# Shaping a minibinder for an aromatic patch on a phytocyanin domain

Exposed aromatic rings among charged and polar side chains pose a double problem: a binder must cover the rings while compensating the polar groups for the water it displaces. Such a site lies on the phytocyanin domain of early nodulin-like protein 7 from Arabidopsis thaliana, the target of this 78-residue minibinder.

Target sequence: RDFKVGDEFGWRVPLQNDSAVYSHWASSNRFHIGDSLSFVYDKDSVMEVDKWGFYHCNGSDPITAFDNGNSTFDLDRPGLFYFISGSNQHCTSGQRLIVEVMH

Starting binder: QFPKGLTVEPMPGSPFPEAARVTFNGKQYDVFRFHGASEYEIVPSDKKEKGRKLSDEEIAAIVAAVREVAAEHRAAQQ

Backbone model:
Amino acid sequence: RDFKVGDEFGWRVPLQNDSAVYSHWASSNRFHIGDSLSFVYDKDSVMEVDKWGFYHCNGSDPITAFDNGNSTFDLDRPGLFYFISGSNQHCTSGQRLIVEVMH
Amino acid sequence: QFPKGLTVEPMPGSPFPEAARVTFNGKQYDVFRFHGASEYEIVPSDKKEKGRKLSDEEIAAIVAAVREVAAEHRAAQQ
Repeated sequence: RDFKVGDEFGWRVPLQNDSAVYSHWASSNRFHIGDSLSFVYDKDSVMEVDKWGFYHCNGSDPITAFDNGNSTFDLDRPGLFYFISGSNQHCTSGQRLIVEVMH
Repeated sequence: QFPKGLTVEPMPGSPFPEAARVTFNGKQYDVFRFHGASEYEIVPSDKKEKGRKLSDEEIAAIVAAVREVAAEHRAAQQ
């Protein structure tokens, strides 16, 4: 299944009163190997990073990075996947996502 | 009482004791917990150390210290 991250909200800086929007979105879905994530955004970016990069909002050594406005990531293994905006300010404002893929 | 060489500092600007910097045996770690999560996430503060593993006993000591500081902070708010 392909999931649009954030649904109709898309991938952007969270609203001030909903800084946990992506955590809520992730918790309302269940992910399995073979699923994919689609990030839809304007004038922004998305990076898959490791745990250290996620918690420090550091995109200097990303696993994969896109800035093309519509980016798809395949969930090809179980466990945790970490995503951030390549903008440090967007990431620290809550534009970040953890997905747990079931075995 | 914390193990020798262990200190806990709240991270600046955090409204919750859910983010802390811990010094343990001369190394620094950043400790986080999301709202509603039962577990803490521990990452080295220094990127060069990001692959370093902690033992279960070290993890337990760090988590216990962070929980104790968080409890003291809540009590002080009453």

All structures here are computed, so every effect on binding is a prediction rather than a measurement. Each round makes substitutions in the current lead, the best binder so far, and is judged against it.

## The strands facing target Tyr55 and their loops

At the start, binder Phe32, Phe34 and Glu41 lie against target Tyr55. Binder Asp30 hydrogen-bonds to target His56, and the backbone of binder Pro44 to target Trp52.

Round 1 introduces p.Pro17Leu at a strand position with no lasting target contact. Predicted affinity increases greatly, and this design becomes the current lead. Leu17 rests against target Tyr55, while binder Phe16 gains contact with target Ser93 and Gly94. Leucine probably adds nonpolar cover, and removing proline may free the backbone to position its neighbor.

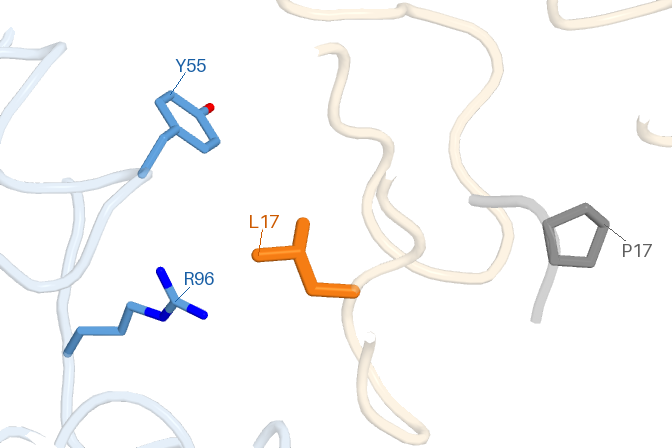
Here p.Pro17Leu appears near target Tyr55 and Arg96, with the old binder overlaid on the new pose, the old side chain gray, the new orange and target residues blue. Here and below, any dashes link polar atoms that lie close in one sampled model; the discussion ignores those that don't recur across predictions.

Round 2 combines p.Ser14Thr + p.Phe32Leu + p.Ser45Tyr. Phe32 contacts target Tyr55, Ser14 grazes target Thr92, and Ser45 skims target Trp52 and His56. The variant is far less likely to bind, by the model. No reliable pose emerges, so the loss of the Phe32 ring and crowding at 45 are only possible causes.

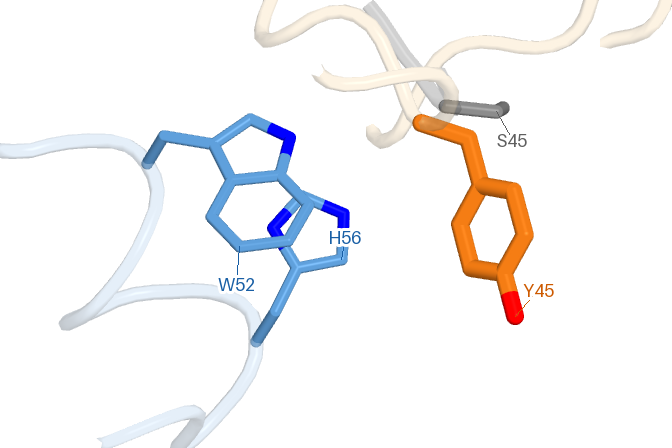
The substitution p.Ser45Tyr is shown beside target Trp52 and His56.

Round 3 tests p.Phe32Val + p.Glu41Tyr + p.Asp46Phe. Phe32 and Glu41 both touch target Tyr55, Glu41 forms a salt bridge with target Lys51, and Asp46 brushes target Trp52. The modelled interface deteriorates sharply. The binder's placement becomes uncertain, perhaps because the Phe32 ring and a charge pair disappear together.

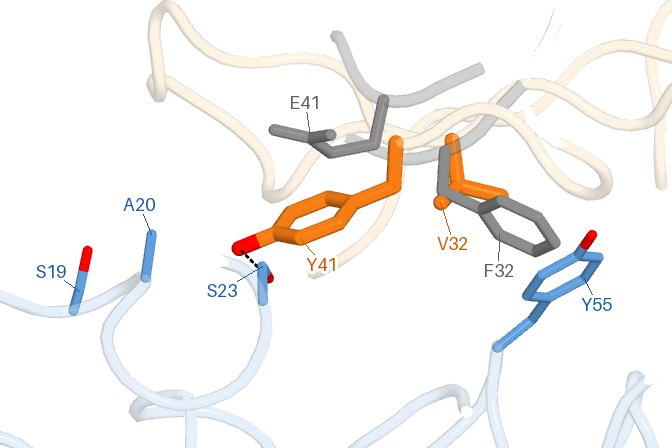
An overlay on the new pose shows p.Glu41Tyr + p.Phe32Val with target Ser19, Ala20, Ser23 and Tyr55.

Round 4 makes p.Leu17Glu + p.Val43Ile + p.Ser45Leu. Leu17 meets target Tyr55, strand residue Val43 meets target Lys51, Trp52 and His56, and Ser45 skims the last two. These changes are predicted to weaken binding greatly. Ile43 adds contact with target Tyr55, Leu45 stays peripheral, and binder Gly13 and Pro15 gain backbone hydrogen bonds. However, Glu17 leaves target Tyr55, and binder Phe16 loses target Ser93, Gly94 and Arg96. This reversal of round 1 suggests, without proving, that a carboxylate suits position 17 poorly.

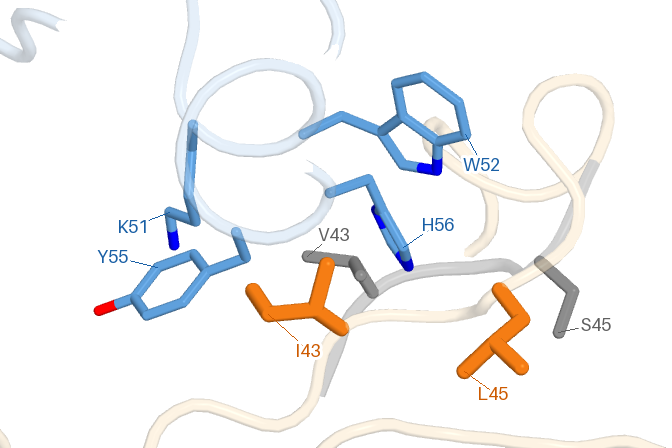
Target Lys51, Trp52, Tyr55 and His56 are drawn with p.Val43Ile + p.Ser45Leu.

Round 5, p.Phe32Tyr, adds a hydroxyl to a ring lying against target Tyr55. Predicted affinity decreases. Tyr32 keeps that contact and hydrogen-bonds to the same residue's backbone, and binder Lys50 gains a salt bridge to target Asp61, but binder Phe16 loses target Ser93. The gains may not repay the cost of stripping water from the hydroxyl.

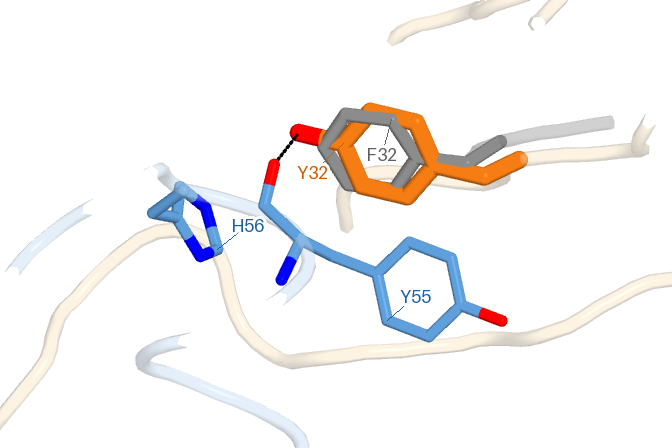
The view shows p.Phe32Tyr with target Tyr55 and His56.

Round 6 applies p.Ser14Val + p.Phe32Val + p.Ser45Ile, replacing that same ring and the loop serines near target Thr92, Trp52 and His56. By the model, binding becomes much less likely. There is no dependable pose to inspect, though valine may be too short to replace the ring.

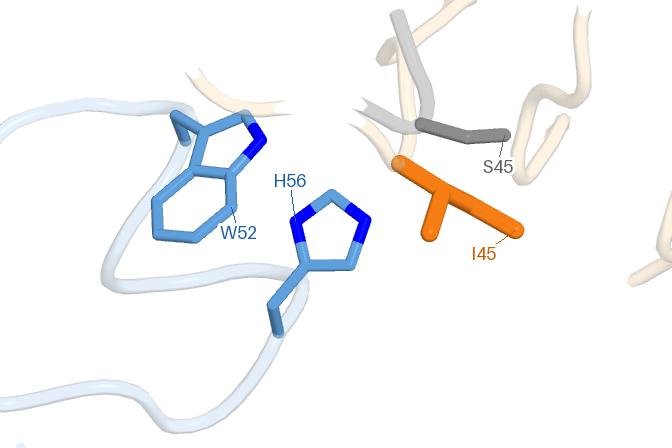
Target Trp52 and His56 accompany p.Ser45Ile.

## The loop beside target Asp50

Round 7 brings p.Lys50Asn to a loop lysine that forms a salt bridge with target Asp50 and leans on target Trp52. The substitution is predicted to weaken binding. Asn50 still touches the tryptophan and hydrogen-bonds to the aspartate, while binder Phe34 loses target Ile98. A neutral amide is probably a poorer partner for the carboxylate than a positive charge.

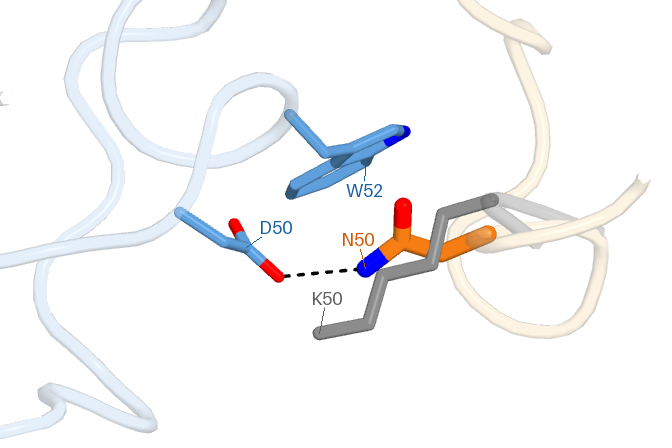
The substitution p.Lys50Asn appears with target Asp50 and Trp52.

Round 8, p.Lys50Glu, reverses the charge of this partner of target Asp50 and Trp52. The modelled interface deteriorates. Glu50 loses the tryptophan and puts negative charge near the aspartate. Binder Ser14 gains hydrogen bonding to target Thr92, but binder Phe16 and Phe34 shed contacts. Together, both variants suggest that the salt bridge matters.

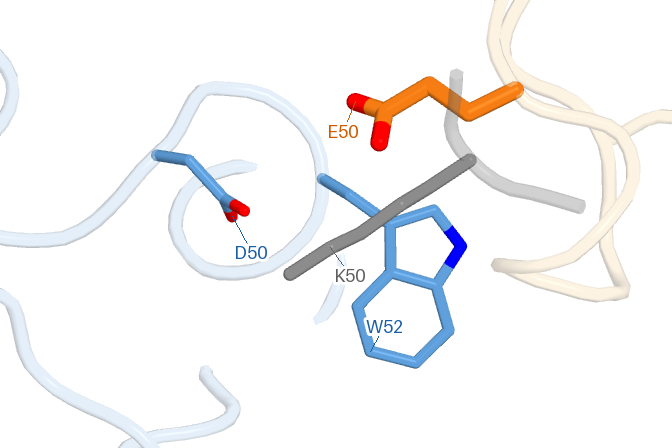
Target Asp50 and Trp52 are shown around p.Lys50Glu.

## The rim and the face over target Trp52, Tyr55 and His56

Round 9 adds p.Ser14Thr + p.Ala20Leu + p.Gln77Asn to the current lead, which still carries only p.Pro17Leu. Ser14 grazes target Thr92, while strand residue Ala20 and helix residue Gln77 of the binder have no persistent target contact. Predicted affinity increases, and all three are carried forward. Thr14 lightly touches target Thr92 and Arg96, and the other two stay off the interface. These contacts do not explain the gain.

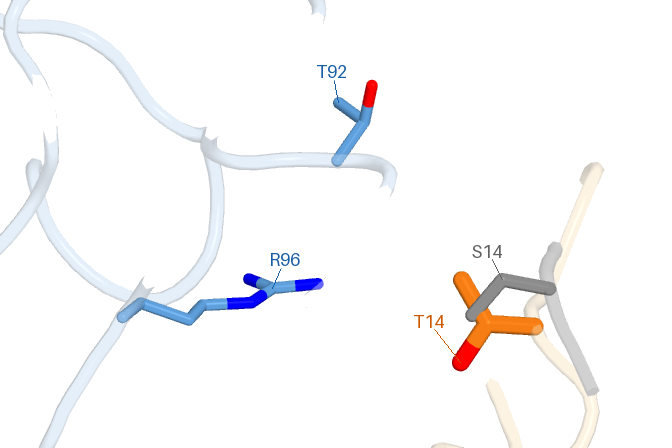
The view shows p.Ser14Thr near target Thr92 and Arg96.

Round 10 pairs p.Phe16Arg + p.Val43Gln. Loop residue Phe16 lies against target Ser19, Ser93 and Gly94, and Val43 against target Lys51 and Trp52. This design is less likely to bind, by the model. The binder adopts a different pose, with Arg16 forming a salt bridge to target Glu100 and Gln43 just reaching target Trp52. The charge pair apparently cannot replace the lost nonpolar packing.

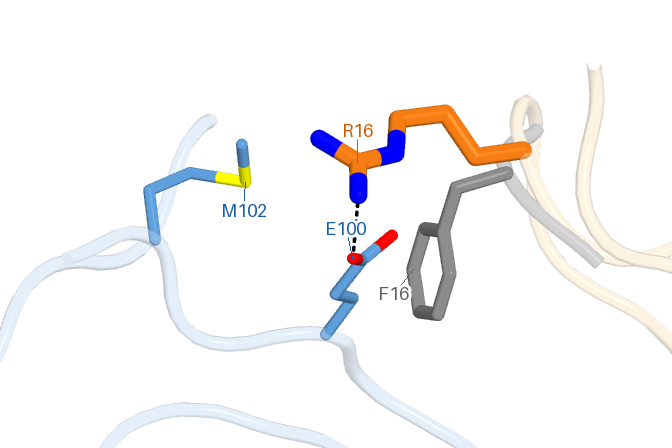
An overlay on the new pose shows p.Phe16Arg with target Glu100 and Met102.

Round 11 makes p.His35Tyr + p.Ser45Thr in the loops. His35 has no stable target partner, and Ser45 skims target Trp52 and His56. The pair is predicted to strengthen binding and joins the current lead. Tyr35 remains out of contact and Thr45 touches as lightly as serine, leaving the cause unclear.

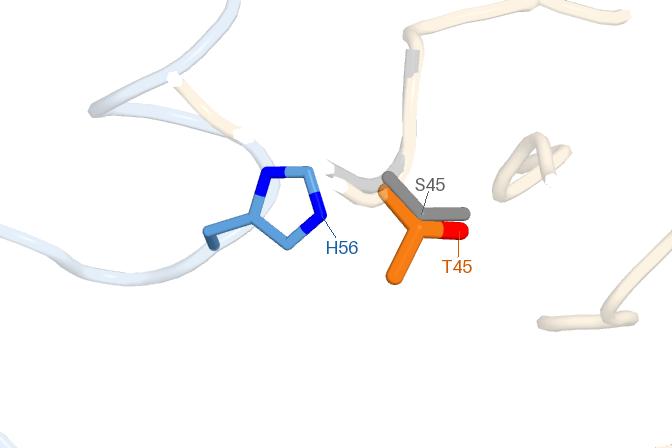
The substitution p.Ser45Thr is drawn beside target His56.

Round 12 tests p.Thr45Ser + p.Glu49Asp + p.Gly51Asp. Of these binder loop residues, only Thr45 reaches the target, brushing Trp52 and His56. Predicted affinity is essentially unchanged, so the current lead stays. The new residues contact the target no more than the old. Elsewhere, binder Lys47 gains a salt bridge to target Asp61 while binder Phe34 loses target Tyr55, shifts that may offset each other.

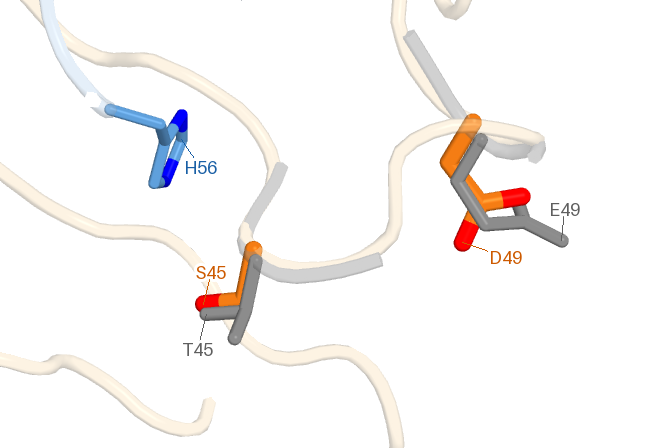
Target His56 appears with p.Thr45Ser + p.Glu49Asp.

Round 13 combines p.Phe32Leu + p.Lys47Gln. Phe32 sits on target Tyr55, while loop residue Lys47 lies along target Trp52 and hydrogen-bonds to target Ser60. Predicted affinity decreases steeply. Both replacements keep their aromatic partners, but the hydrogen bond vanishes and binder Phe16 loses target Arg96. These losses or a poorer fit of leucine against tyrosine could be responsible.

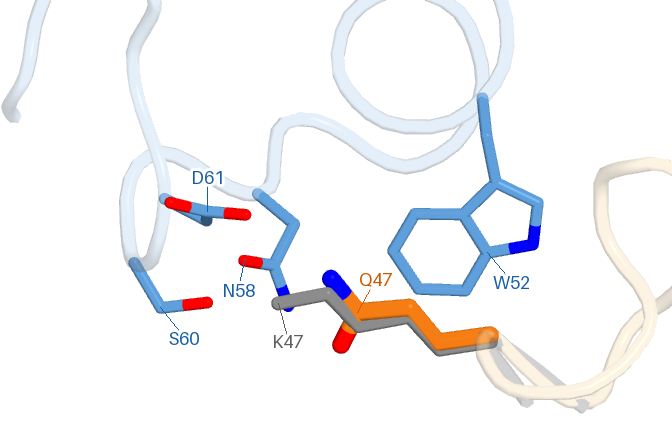
The view shows p.Lys47Gln among target Trp52, Asn58, Ser60 and Asp61.

Round 14 introduces p.Val43Asn + p.Thr45Leu. In the current lead, Val43 nestles against target Lys51, Tyr55 and His56, and Thr45 grazes target Trp52 and His56. The model makes binding far less likely and cannot place the binder reliably. As in round 10, a polar amide at 43 is a plausible but unisolated cause.

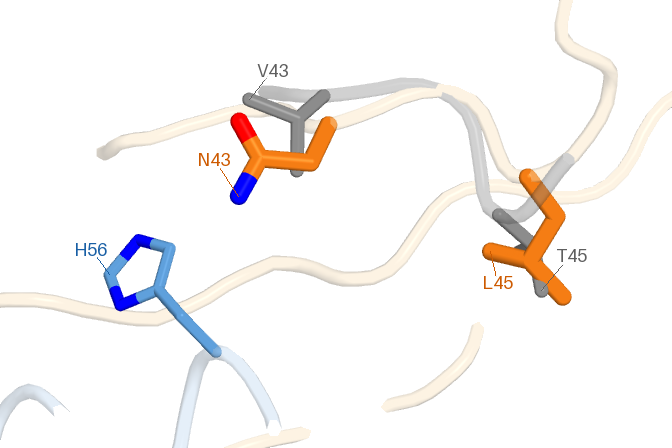
An overlay on the new pose shows p.Val43Asn + p.Thr45Leu with target His56.

Round 15, p.Phe32Trp + p.Thr45Met, enlarges both the ring on target Tyr55 and the side chain skimming target Trp52 and His56. The modelled interface deteriorates severely. Excess bulk may be the reason, but no trustworthy pose is available to confirm it.

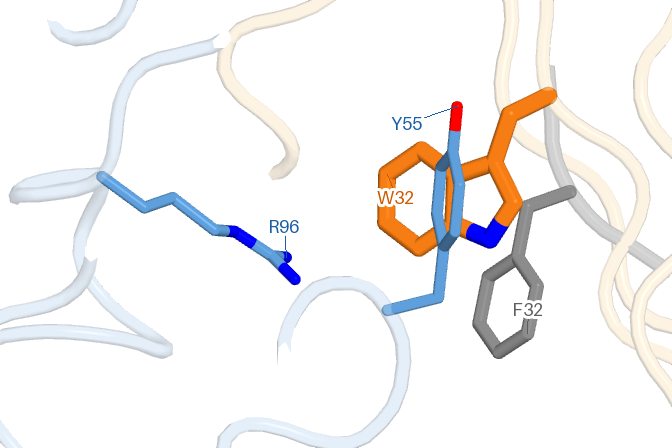
Target Tyr55 and Arg96 are drawn with p.Phe32Trp.

## The whole interface

The best design overall comes from round 11 and carries p.Ser14Thr + p.Pro17Leu + p.Ala20Leu + p.His35Tyr + p.Ser45Thr + p.Gln77Asn. Its interface is modelled with confidence, and it is predicted to be far more likely to bind than the starting design.

Final binder: QFPKGLTVEPMPGTPFLEALRVTFNGKQYDVFRFYGASEYEIVPTDKKEKGRKLSDEEIAAIVAAVREVAAEHRAANQ

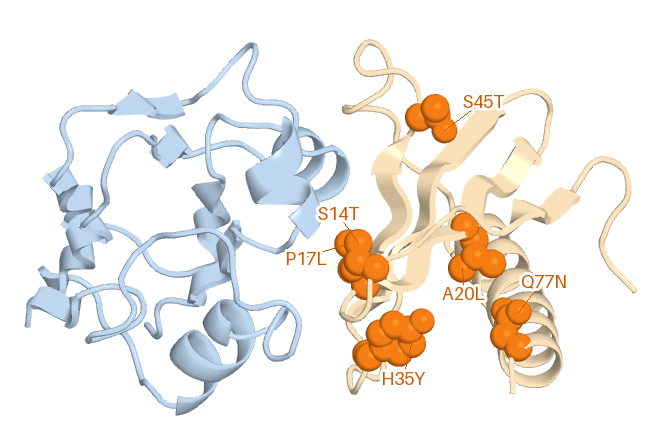
The final complex shows the target in pale blue and the binder in pale orange, with side chains that differ from the start as orange spheres.

The predictions favor nonpolar cover for target Tyr55 from binder Phe32, Phe34 and Val43, with binder Phe16 extending the interface to target Ser19, Ser93, Gly94 and Arg96. They also favor leucine at binder position 17, the only substitution to give a predicted gain alone, although it is not among the final model's steady contacts.

Around this center, they favor matched polar partners: binder Glu41 for target Lys51, binder Lys50 for target Asp50, binder Asp30 for target His56 and binder Lys47 for target Ser60. Both binder lysines also cover target Trp52, which hydrogen-bonds to the backbone of binder Pro44.

The predictions argue against removing the positive charge at binder position 50 or replacing Phe32, even with tyrosine. Less certainly, because these substitutions come only in combinations, they disfavor charges at 16 and 17, amides at 43 and side chains larger than threonine at 45.